Shaping a minibinder against a bacterial thioredoxin

The surface this binder covers, on a thioredoxin from Betaproteobacteria, is a patchwork of loops and short helical stretches. Acidic side chains lie beside a patch of small and nonpolar residues with accessible backbone, and tryptophans offer broad faces to rest against. The 76-residue minibinder meets this surface with its second and third helices.

Target sequence: MTAQLDPWTHAREIAERLGHPSARLVVALGAESWCEKCRALRPVFDRWASEAGPHEVWLWLDLEDHAEFVGAYLPPGLPMLFAYEGDRLTHAHVLESGVTAIDRALAGGAAQSGCADPGIRGRLLQADWAM

Starting binder: LLEYFKKRFADGSKPSKAEKAILRELYLIVLTSLMSQRAEVLARKDLSNADKRAAYAAVRKRAKPYLRDILRIYNQ

The predicted pose of the binder on its target:
């Protein structure tokens, strides 16, 4: 199985994995064409994704390519990390630099007050992406 | 209007809250256009699923420079 899924080509697999009641989704939002920090952190994210557990989905979404899945949400900084446990948003952090950035974001606890769920998980579950 | 923002923020300065709201509206216009065009592609009964994917990929490719500039300035 690929370590990294793309919602445009793996929509059914993503939706099936996220259908499990204990599924965990970790999403990074980036903009590799102009965000140097995003380019630097992409390999770090990909390494975490390659070690993901059987009930986890790790997605790197590029804002230029995946706007349809991101929806109306615009992050306050990039790259942005979201984590969901089931249907509940548990993390929403702008990533710091360095090889420990993702580890620090996930250790930071629950999503900050005032950070609404951007709806990414819900859009990934919509059936019509699979065509 | 996007060309105005590109010139206005060419120096790397950060947009204000009001300027970000306008950029968000521009983003939503592009997003709405993408979703409308996707619906049109999906309705094409003369296309295979592979051809539908390719047609919509071309739509997304044309939108990318606008999304890039809007999002870059928004996050400046």
């Amino acid at each position: 199985m690929t370590a990294q899924l793309d919602p445009w080509t793996h929509a059914r697999e993503i939706a099936e994995r996220l259908g499990h009641p204990s599924a965990r989704l970790v999403v990074a939002l980036g903009a590799e064409s102009w965000c140097e920090k995003c380019r630097a952190l992409r390999p770090v994210f990909d390494r975490w994704a390659s070690e993901a557990g059987p009930h986890e989905v790790w997605l790197w979404l590029d804002l230029e390519d995946h706007a349809e899945f991101v929806g109306a949400y615009l992050p306050p900084g990039l790259p942005m990390l979201f984590a969901y446990e089931g249907d509940r948003l548990t993390h929403a952090h702008v990533l710091e630099s360095g090889v420990t950035a993702i580890d620090r974001a996930l250790a930071g606890g629950a999503a900050q007050s005032g950070c609404a769920d951007p709806g990414i998980r819900g859009r990934l579950l919509q059936a019509d992406w699979a065509m | 209007l996007l060309e105005y923002f590109k010139k206005r923020f060419a120096d790397g300065s950060k947009p204000s809250k009001a300027e970000k709201a306008i950029l968000r509206e521009l983003y939503l216009i592009v997003l709405t256009s993408l979703m409308s065009q996707r619906a049109e592609v999906l309705a094409r009964k003369d296309l295979s699923n592979a051809d539908k994917r390719a047609a919509y990929a071309a739509v997304r490719k044309r939108a990318k420079p606008y999304l890039r500039d809007i999002l870059r300035i928004y996050n400046q």

All structures here, and all verdicts on whether binding rises, falls or holds, are computed rather than measured. Each candidate is made from the best design so far, the incumbent, and compared with it.

What happens with binder substitutions Leu31 to Phe and Arg60 to Phe? Leu31, in helix 2, rests on target Ala67 and Gly71, while Arg60, in helix 3, lies against target Trp8.

Result: The pair is predicted to be very harmful. No reliable bound arrangement emerges, so there are no new contacts to read. A rigid ring may fit poorly at either site.

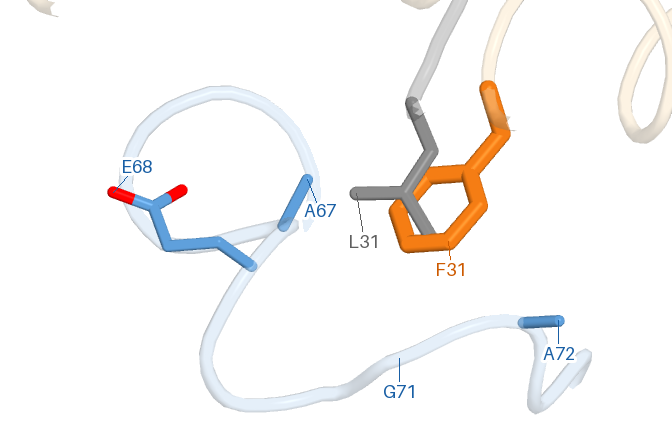
Binder Leu31 to Phe, with the old side chain gray, the new one orange, and target Ala67, Glu68, Gly71 and Ala72 blue. These views use one predicted model apiece and draw its polar contacts as dashes; the description keeps to bonds found in a majority of the models.

How does the binder fare with Leu34 to Ile and Arg60 to Tyr? Leu34, in helix 2, only grazes target Glu68, and Arg60 leans on target Trp8.

Result: The modelled interaction gets weaker. Both new residues touch target Glu68, and the tyrosine hydrogen bonds to it while contacting target Trp8 and Asp65. However, binder Tyr56 loses its own Glu68 bond and Trp8 contact, suggesting that the newcomer displaces a useful neighbor.

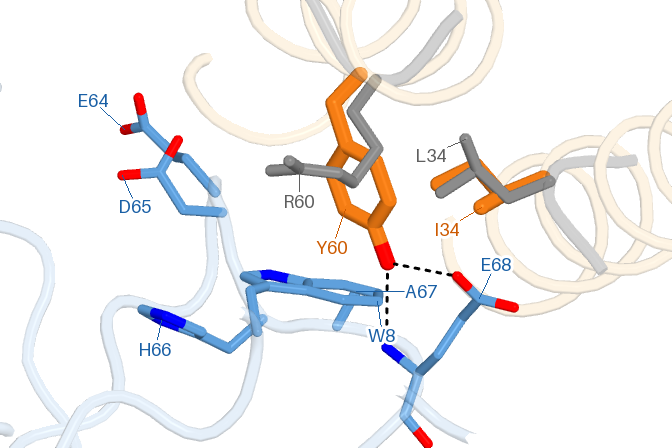
Binder Arg60 to Tyr and Leu34 to Ile, near target Trp8, Asp65 and Glu68.

What about binder Arg38 to Met with Arg53 to Gln? Arg38, in helix 2, forms a salt bridge with target Asp128, hydrogen bonds to its backbone and touches target Trp129. Arg53, in helix 3, contacts target Met131.

Result: This candidate underperforms in silico. The methionine settles against target Trp8 and Trp129 but cannot make the polar links, and the glutamine hardly reaches Met131. Either loss could be responsible.

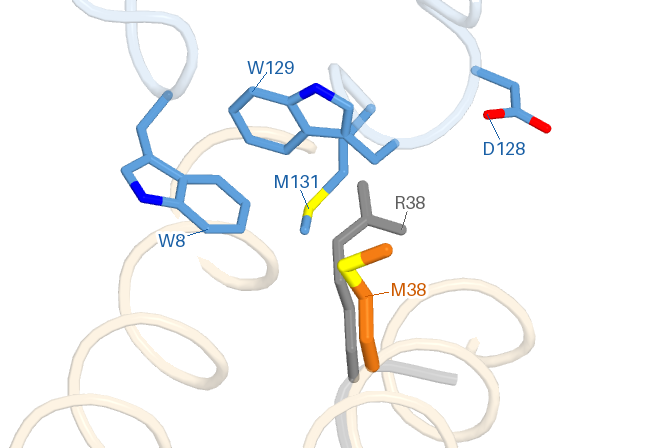
Binder Arg38 to Met, near target Trp8, Asp128 and Trp129.

What follows from binder Glu25 to Ala and Asn75 to Gln? Glu25, in helix 2, has no lasting target contact. Asn75, at the end of helix 3, touches target Trp34.

Result: The modelled interaction gets stronger, and both substitutions enter the incumbent. Gln75 keeps Trp34, reaches target Leu78 and hydrogen bonds to the backbone of target Pro75. Its extra length is the likely benefit, though the alanine's share cannot be separated.

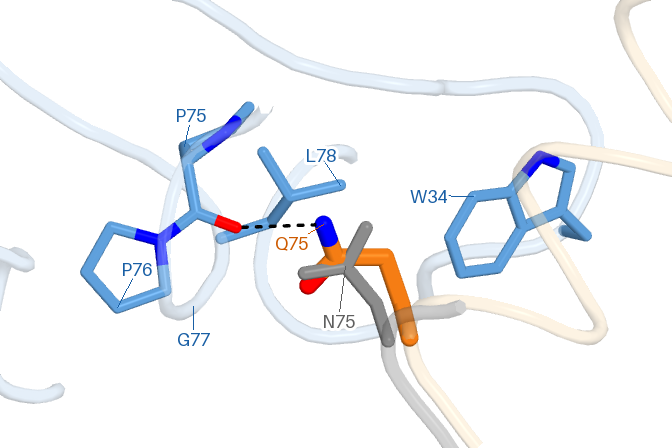
Binder Asn75 to Gln, near target Trp34, Pro75 and Leu78.

How do Tyr56 to Glu and Leu71 to Arg affect the binder's helix 3? Tyr56 lies against target Trp8 and Glu68, hydrogen bonding to the latter, and Leu71 meets target Leu63.

Result: The candidate underperforms badly in silico, and its position on the target is uncertain. Plausibly, the glutamate is repelled by Glu68, while the arginine brings charge into a nonpolar contact.

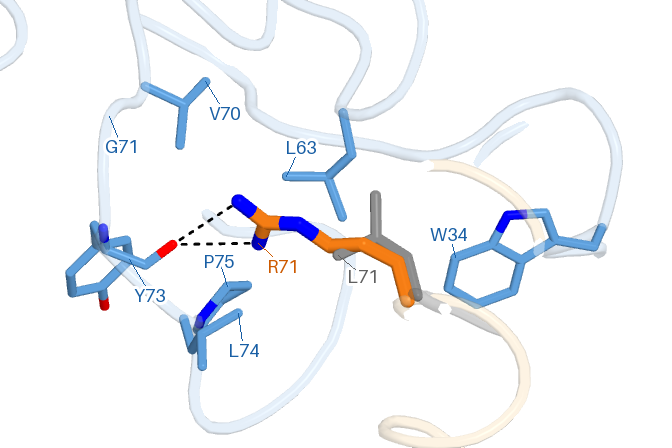
Binder Leu71 to Arg, near target Trp34, Leu63 and Leu74.

What if the binder takes Tyr27 to Thr and Tyr56 to Leu? Tyr27, in helix 2, spans target Ala67, Ala72 and Leu74 and hydrogen bonds to the backbone of target Gly71. Tyr56 engages target Trp8 and Glu68.

Result: The modelled interaction gets much weaker. The threonine retains only Ala72, and the leucine merely brushes target Met131. Despite new contacts farther along helix 3, binder Arg24 loses a hydrogen bond and Arg38 its salt bridge. Smaller residues apparently cannot replace the tyrosines' broad rings and far-reaching hydroxyls.

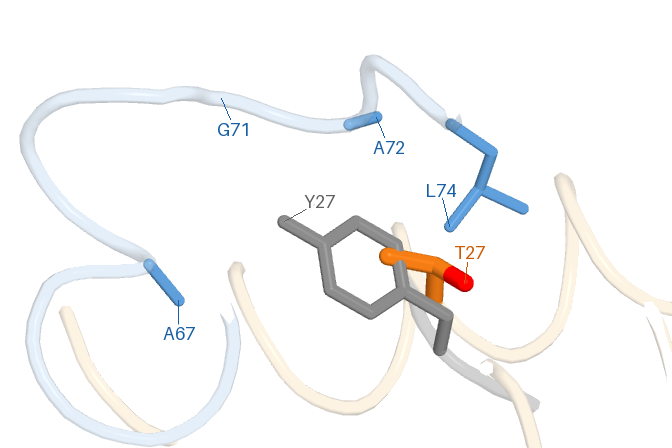
Binder Tyr27 to Thr, near target Ala67, Gly71, Ala72 and Leu74.

Where do binder Leu28 to Asp and Arg38 to Lys lead? Leu28, in helix 2, covers target Ala72, while Arg38 holds target Asp128 and Trp129.

Result: Together they are predicted to be harmful. The aspartate finds no steady partner, and binder Tyr27 also leaves Ala72. Lysine preserves the salt bridge to Asp128 but not the backbone hydrogen bond. Both the lost nonpolar cover and that bond may matter.

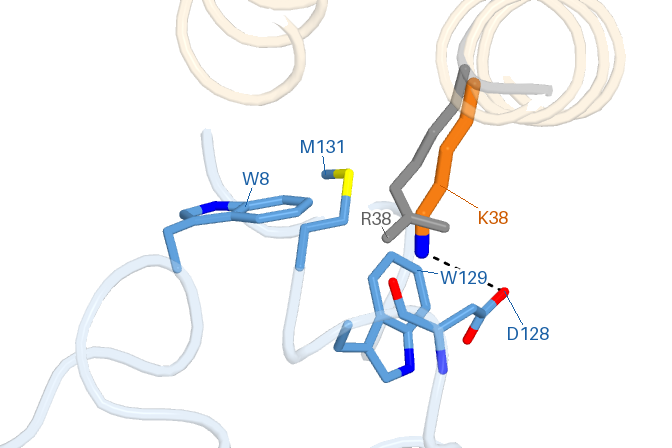
Binder Arg38 to Lys, near target Asp128, Trp129 and Met131.

What comes of binder Leu42 to Ala and Lys64 to Glu? Leu42, in helix 2, touches target Met131. Lys64, in helix 3, lies along target Glu64 and forms a salt bridge with target Asp65.

Result: The candidate underperforms the incumbent in silico. Alanine scarcely reaches Met131, and the new glutamate puts negative charge beside Asp65, probably turning attraction into repulsion. Binder Arg38 also trades its salt bridge for other contacts.

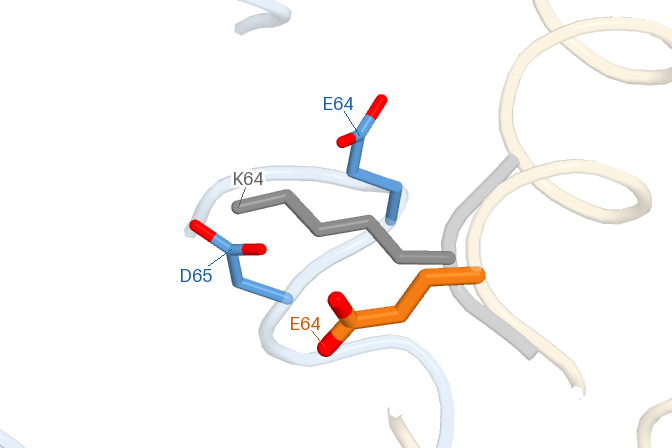
Binder Lys64 to Glu, near target Glu64 and Asp65.

How does the binder respond to Leu67 to Gln and Arg72 to Tyr, both in helix 3? Leu67 sits against target Glu64, and Arg72 against target Trp34.

Result: A much weaker modelled interaction follows. The tyrosine keeps Trp34, but the glutamine only skims target Leu63, Glu64 and Ala67. Binder Arg60 gains backbone hydrogen bonds while binder Tyr27 loses its own. Leucine may help seat the helices, although the tyrosine could share the blame.

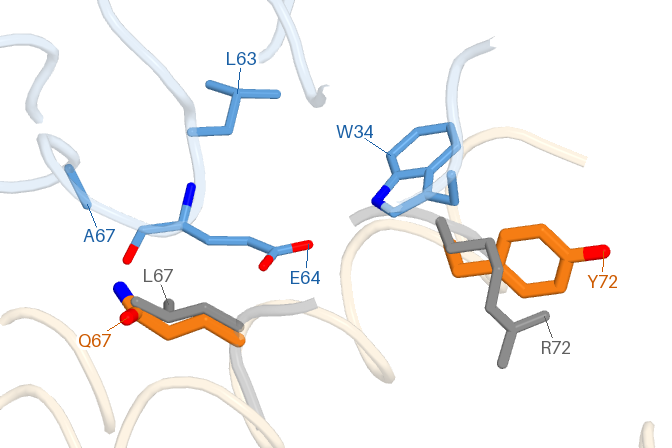
Binder Leu67 to Gln and Arg72 to Tyr, near target Trp34, Leu63, Glu64 and Ala67.

What if binder Arg38 to Lys is paired with Arg53 to Met? Arg38 engages target Asp128 and Trp129. In the incumbent, Arg53 touches target Met131 and hydrogen bonds to its backbone.

Result: This combination is predicted to be harmful. Lysine forms salt bridges with target Glu68 and Asp128, and the new methionine meets Trp129 as binder Met35 loses it. Both arginines' bonds to the target backbone disappear, which suggests that extra charge pairing does not replace them.

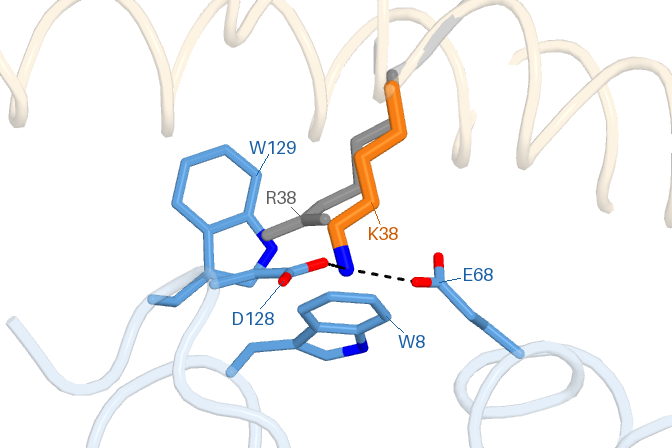
Binder Arg38 to Lys, near target Glu68, Asp128 and Trp129.

What do binder Leu1 to Met and Arg8 to Lys do? Leu1 begins the chain and Arg8 lies in helix 1, neither in sustained contact with the target.

Result: The candidate outperforms the incumbent in silico, so both substitutions are carried forward. Neither new residue steadily touches the target, and the contacts do not explain the gain.

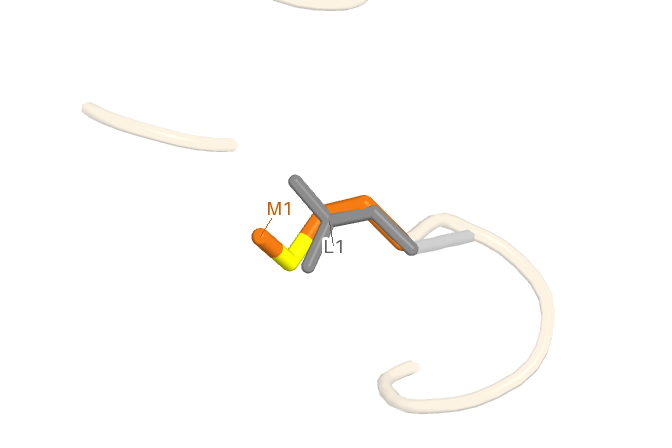
Binder Leu1 to Met, with no target residue close enough to draw.

What is the effect of binder Leu34 to Gln and Arg38 to His? Leu34 sits at the edge of target Glu68, and Arg38 links to target Asp128 and Trp129.

Result: The modelled interaction weakens. The glutamine stays marginal. Histidine contacts target Trp8 and Trp129 and hydrogen bonds to Glu68, but gives up Asp128. Shorter and usually uncharged, it seems a poor stand-in for arginine.

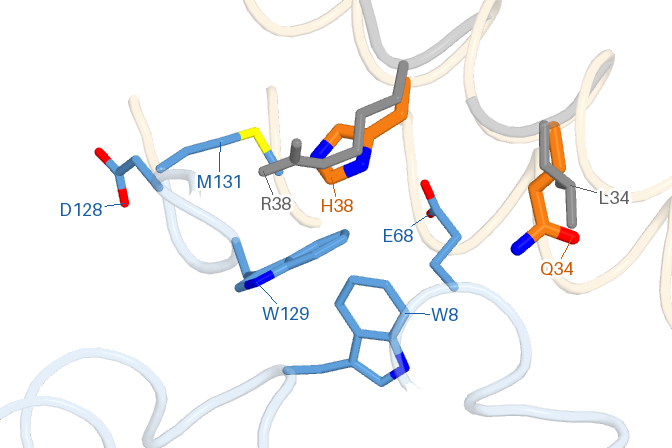
Binder Arg38 to His and Leu34 to Gln, near target Trp8, Glu68, Asp128 and Trp129.

How about binder Arg24 to Gln with Leu67 to His? Arg24, in helix 2, hydrogen bonds to the backbone of target Ala72 and touches target Leu74. Leu67 rests on target Glu64.

Result: These substitutions are predicted to be very harmful. Glutamine keeps Leu74 without the hydrogen bond, and histidine makes only glancing contacts. Binder Tyr27 loses its bond to target Gly71, as it did when Leu67 last changed, hinting that this leucine supports the neighboring helix.

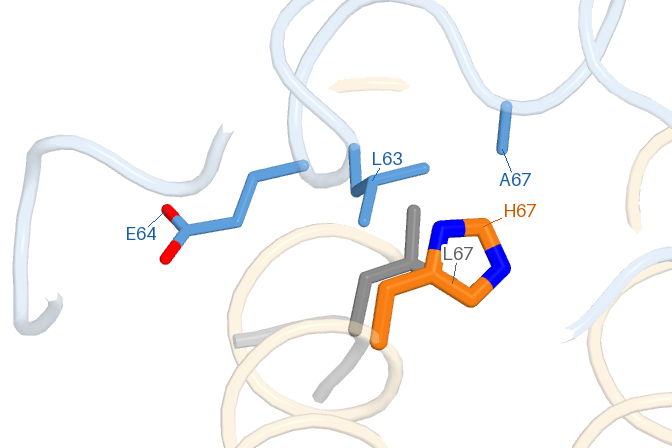
Binder Leu67 to His, near target Leu63, Glu64 and Ala67.

What changes with binder Leu71 to Met and Gln75 to Glu? Leu71 contacts target Leu63, while Gln75 touches target Trp34 and Leu78 and bonds to the backbone of target Pro75.

Result: The pair is predicted to be harmless, but is not adopted. Methionine keeps Leu63 and adds target Leu74. Glutamate loses the hydrogen bond yet lies against Trp34, Pro75 and Leu78, so reach may matter more here than that bond, unless the methionine compensates.

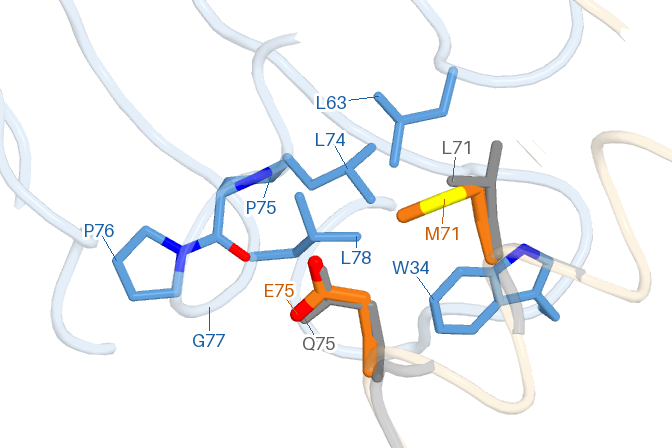
Binder Gln75 to Glu and Leu71 to Met, near target Trp34, Leu63, Leu74, Pro75 and Leu78.

How do binder Leu31 to Tyr and Ile73 to Leu turn out? Leu31 covers target Ala67 and Gly71, whereas Ile73, in helix 3, has no regular target partner.

Result: In silico, the candidate underperforms. Tyrosine keeps the old contacts and adds target Glu68, and the new leucine stays off the interface. The contacts offer no clear cause, though both candidates with a ring at binder position 31 have fallen behind.

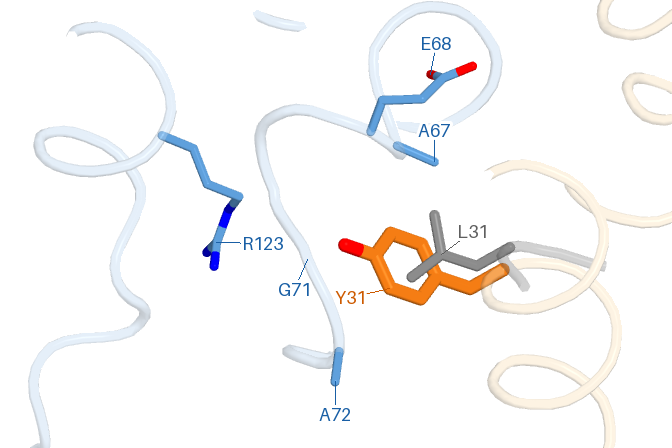
Binder Leu31 to Tyr, near target Ala67, Glu68 and Gly71.

What happens with binder Leu28 to Phe and Arg60 to Phe? Leu28 lies on target Ala72, and Arg60 on target Trp8.

Result: The modelled interaction becomes far weaker. Phe28 hardly meets Ala72, and Phe60 contacts target Asp65 instead of Trp8. Binder Arg24 loses its backbone bond, and binder Met35 leaves target Trp129. The rings may disturb the fit, and removing positive charge near acidic residues probably adds to the cost.

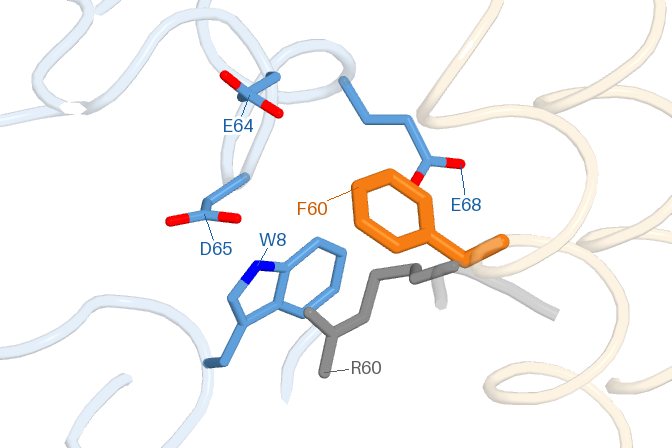
Binder Arg60 to Phe, near target Trp8, Asp65 and Glu68.

Where do binder Lys64 to Arg and Arg72 to His leave the design? Lys64 touches target Glu64 and pairs with target Asp65, while Arg72 leans on target Trp34.

Result: The modelled interaction is about unchanged, and the incumbent stays. Arginine preserves the salt bridge and histidine still meets Trp34, so each appears to do its predecessor's job.

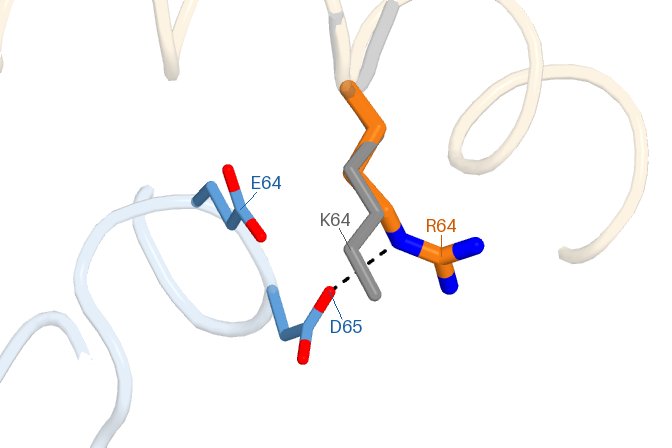
Binder Lys64 to Arg, near target Glu64 and Asp65.

What about binder Met35 to Leu with Lys52 to Arg? Met35, in helix 2, contacts target Glu68 and Trp129. Lys52, in helix 3, just brushes target Met131.

Result: The substitutions are predicted to be harmless and are not kept. Leucine retains Glu68 but not Trp129, arginine remains peripheral, and binder Tyr56 picks up Met131. The methionine's tryptophan contact seems dispensable.

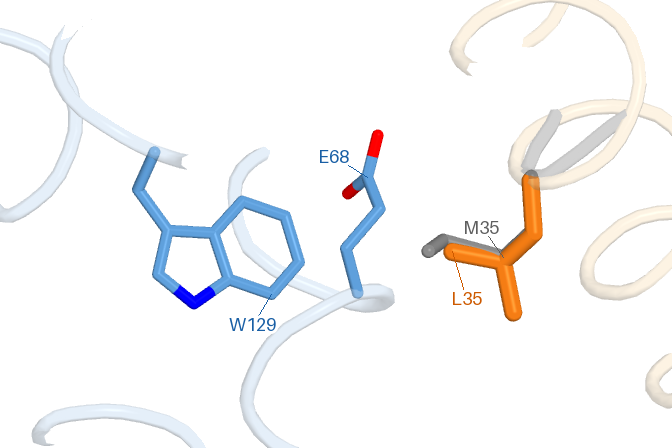
Binder Met35 to Leu, near target Glu68 and Trp129.

The best design overall carries Leu1 to Met, Arg8 to Lys, Glu25 to Ala and Asn75 to Gln. It far outperforms the starting binder in silico, and its interface is predicted with confidence.

Final binder: MLEYFKKKFADGSKPSKAEKAILRALYLIVLTSLMSQRAEVLARKDLSNADKRAAYAAVRKRAKPYLRDILRIYQQ

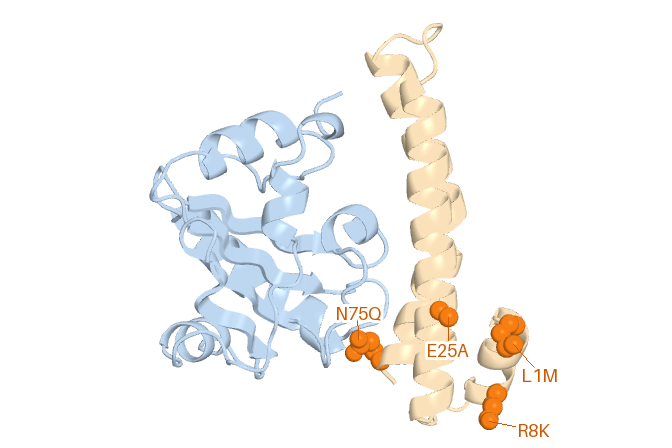
The final complex, with the target pale blue, the binder pale orange and side chains that differ from the start as orange spheres.

What does this target want? Because substitutions came in pairs, each position's preference is an inference. On binder helix 2, the predictions favor Arg24 and Tyr27 bonding to target backbone, leucines at 28 and 31 covering the small target residues Ala67, Gly71 and Ala72, and Arg38 engaging both the charge and the backbone of target Asp128.

On binder helix 3, they favor Tyr56 and Arg60 against target Trp8, a positive residue at 64 facing target Asp65, leucine at 67, a nonpolar side chain at 71, and one of glutamine's length at 75 to reach target Leu78. In the binder, they argue against aromatic rings at 28, 31 and 60, acids at 28, 56 and 64, polar or charged replacements at 67 and 71, and anything shorter in place of Arg24, Tyr27, Arg38 or Tyr56.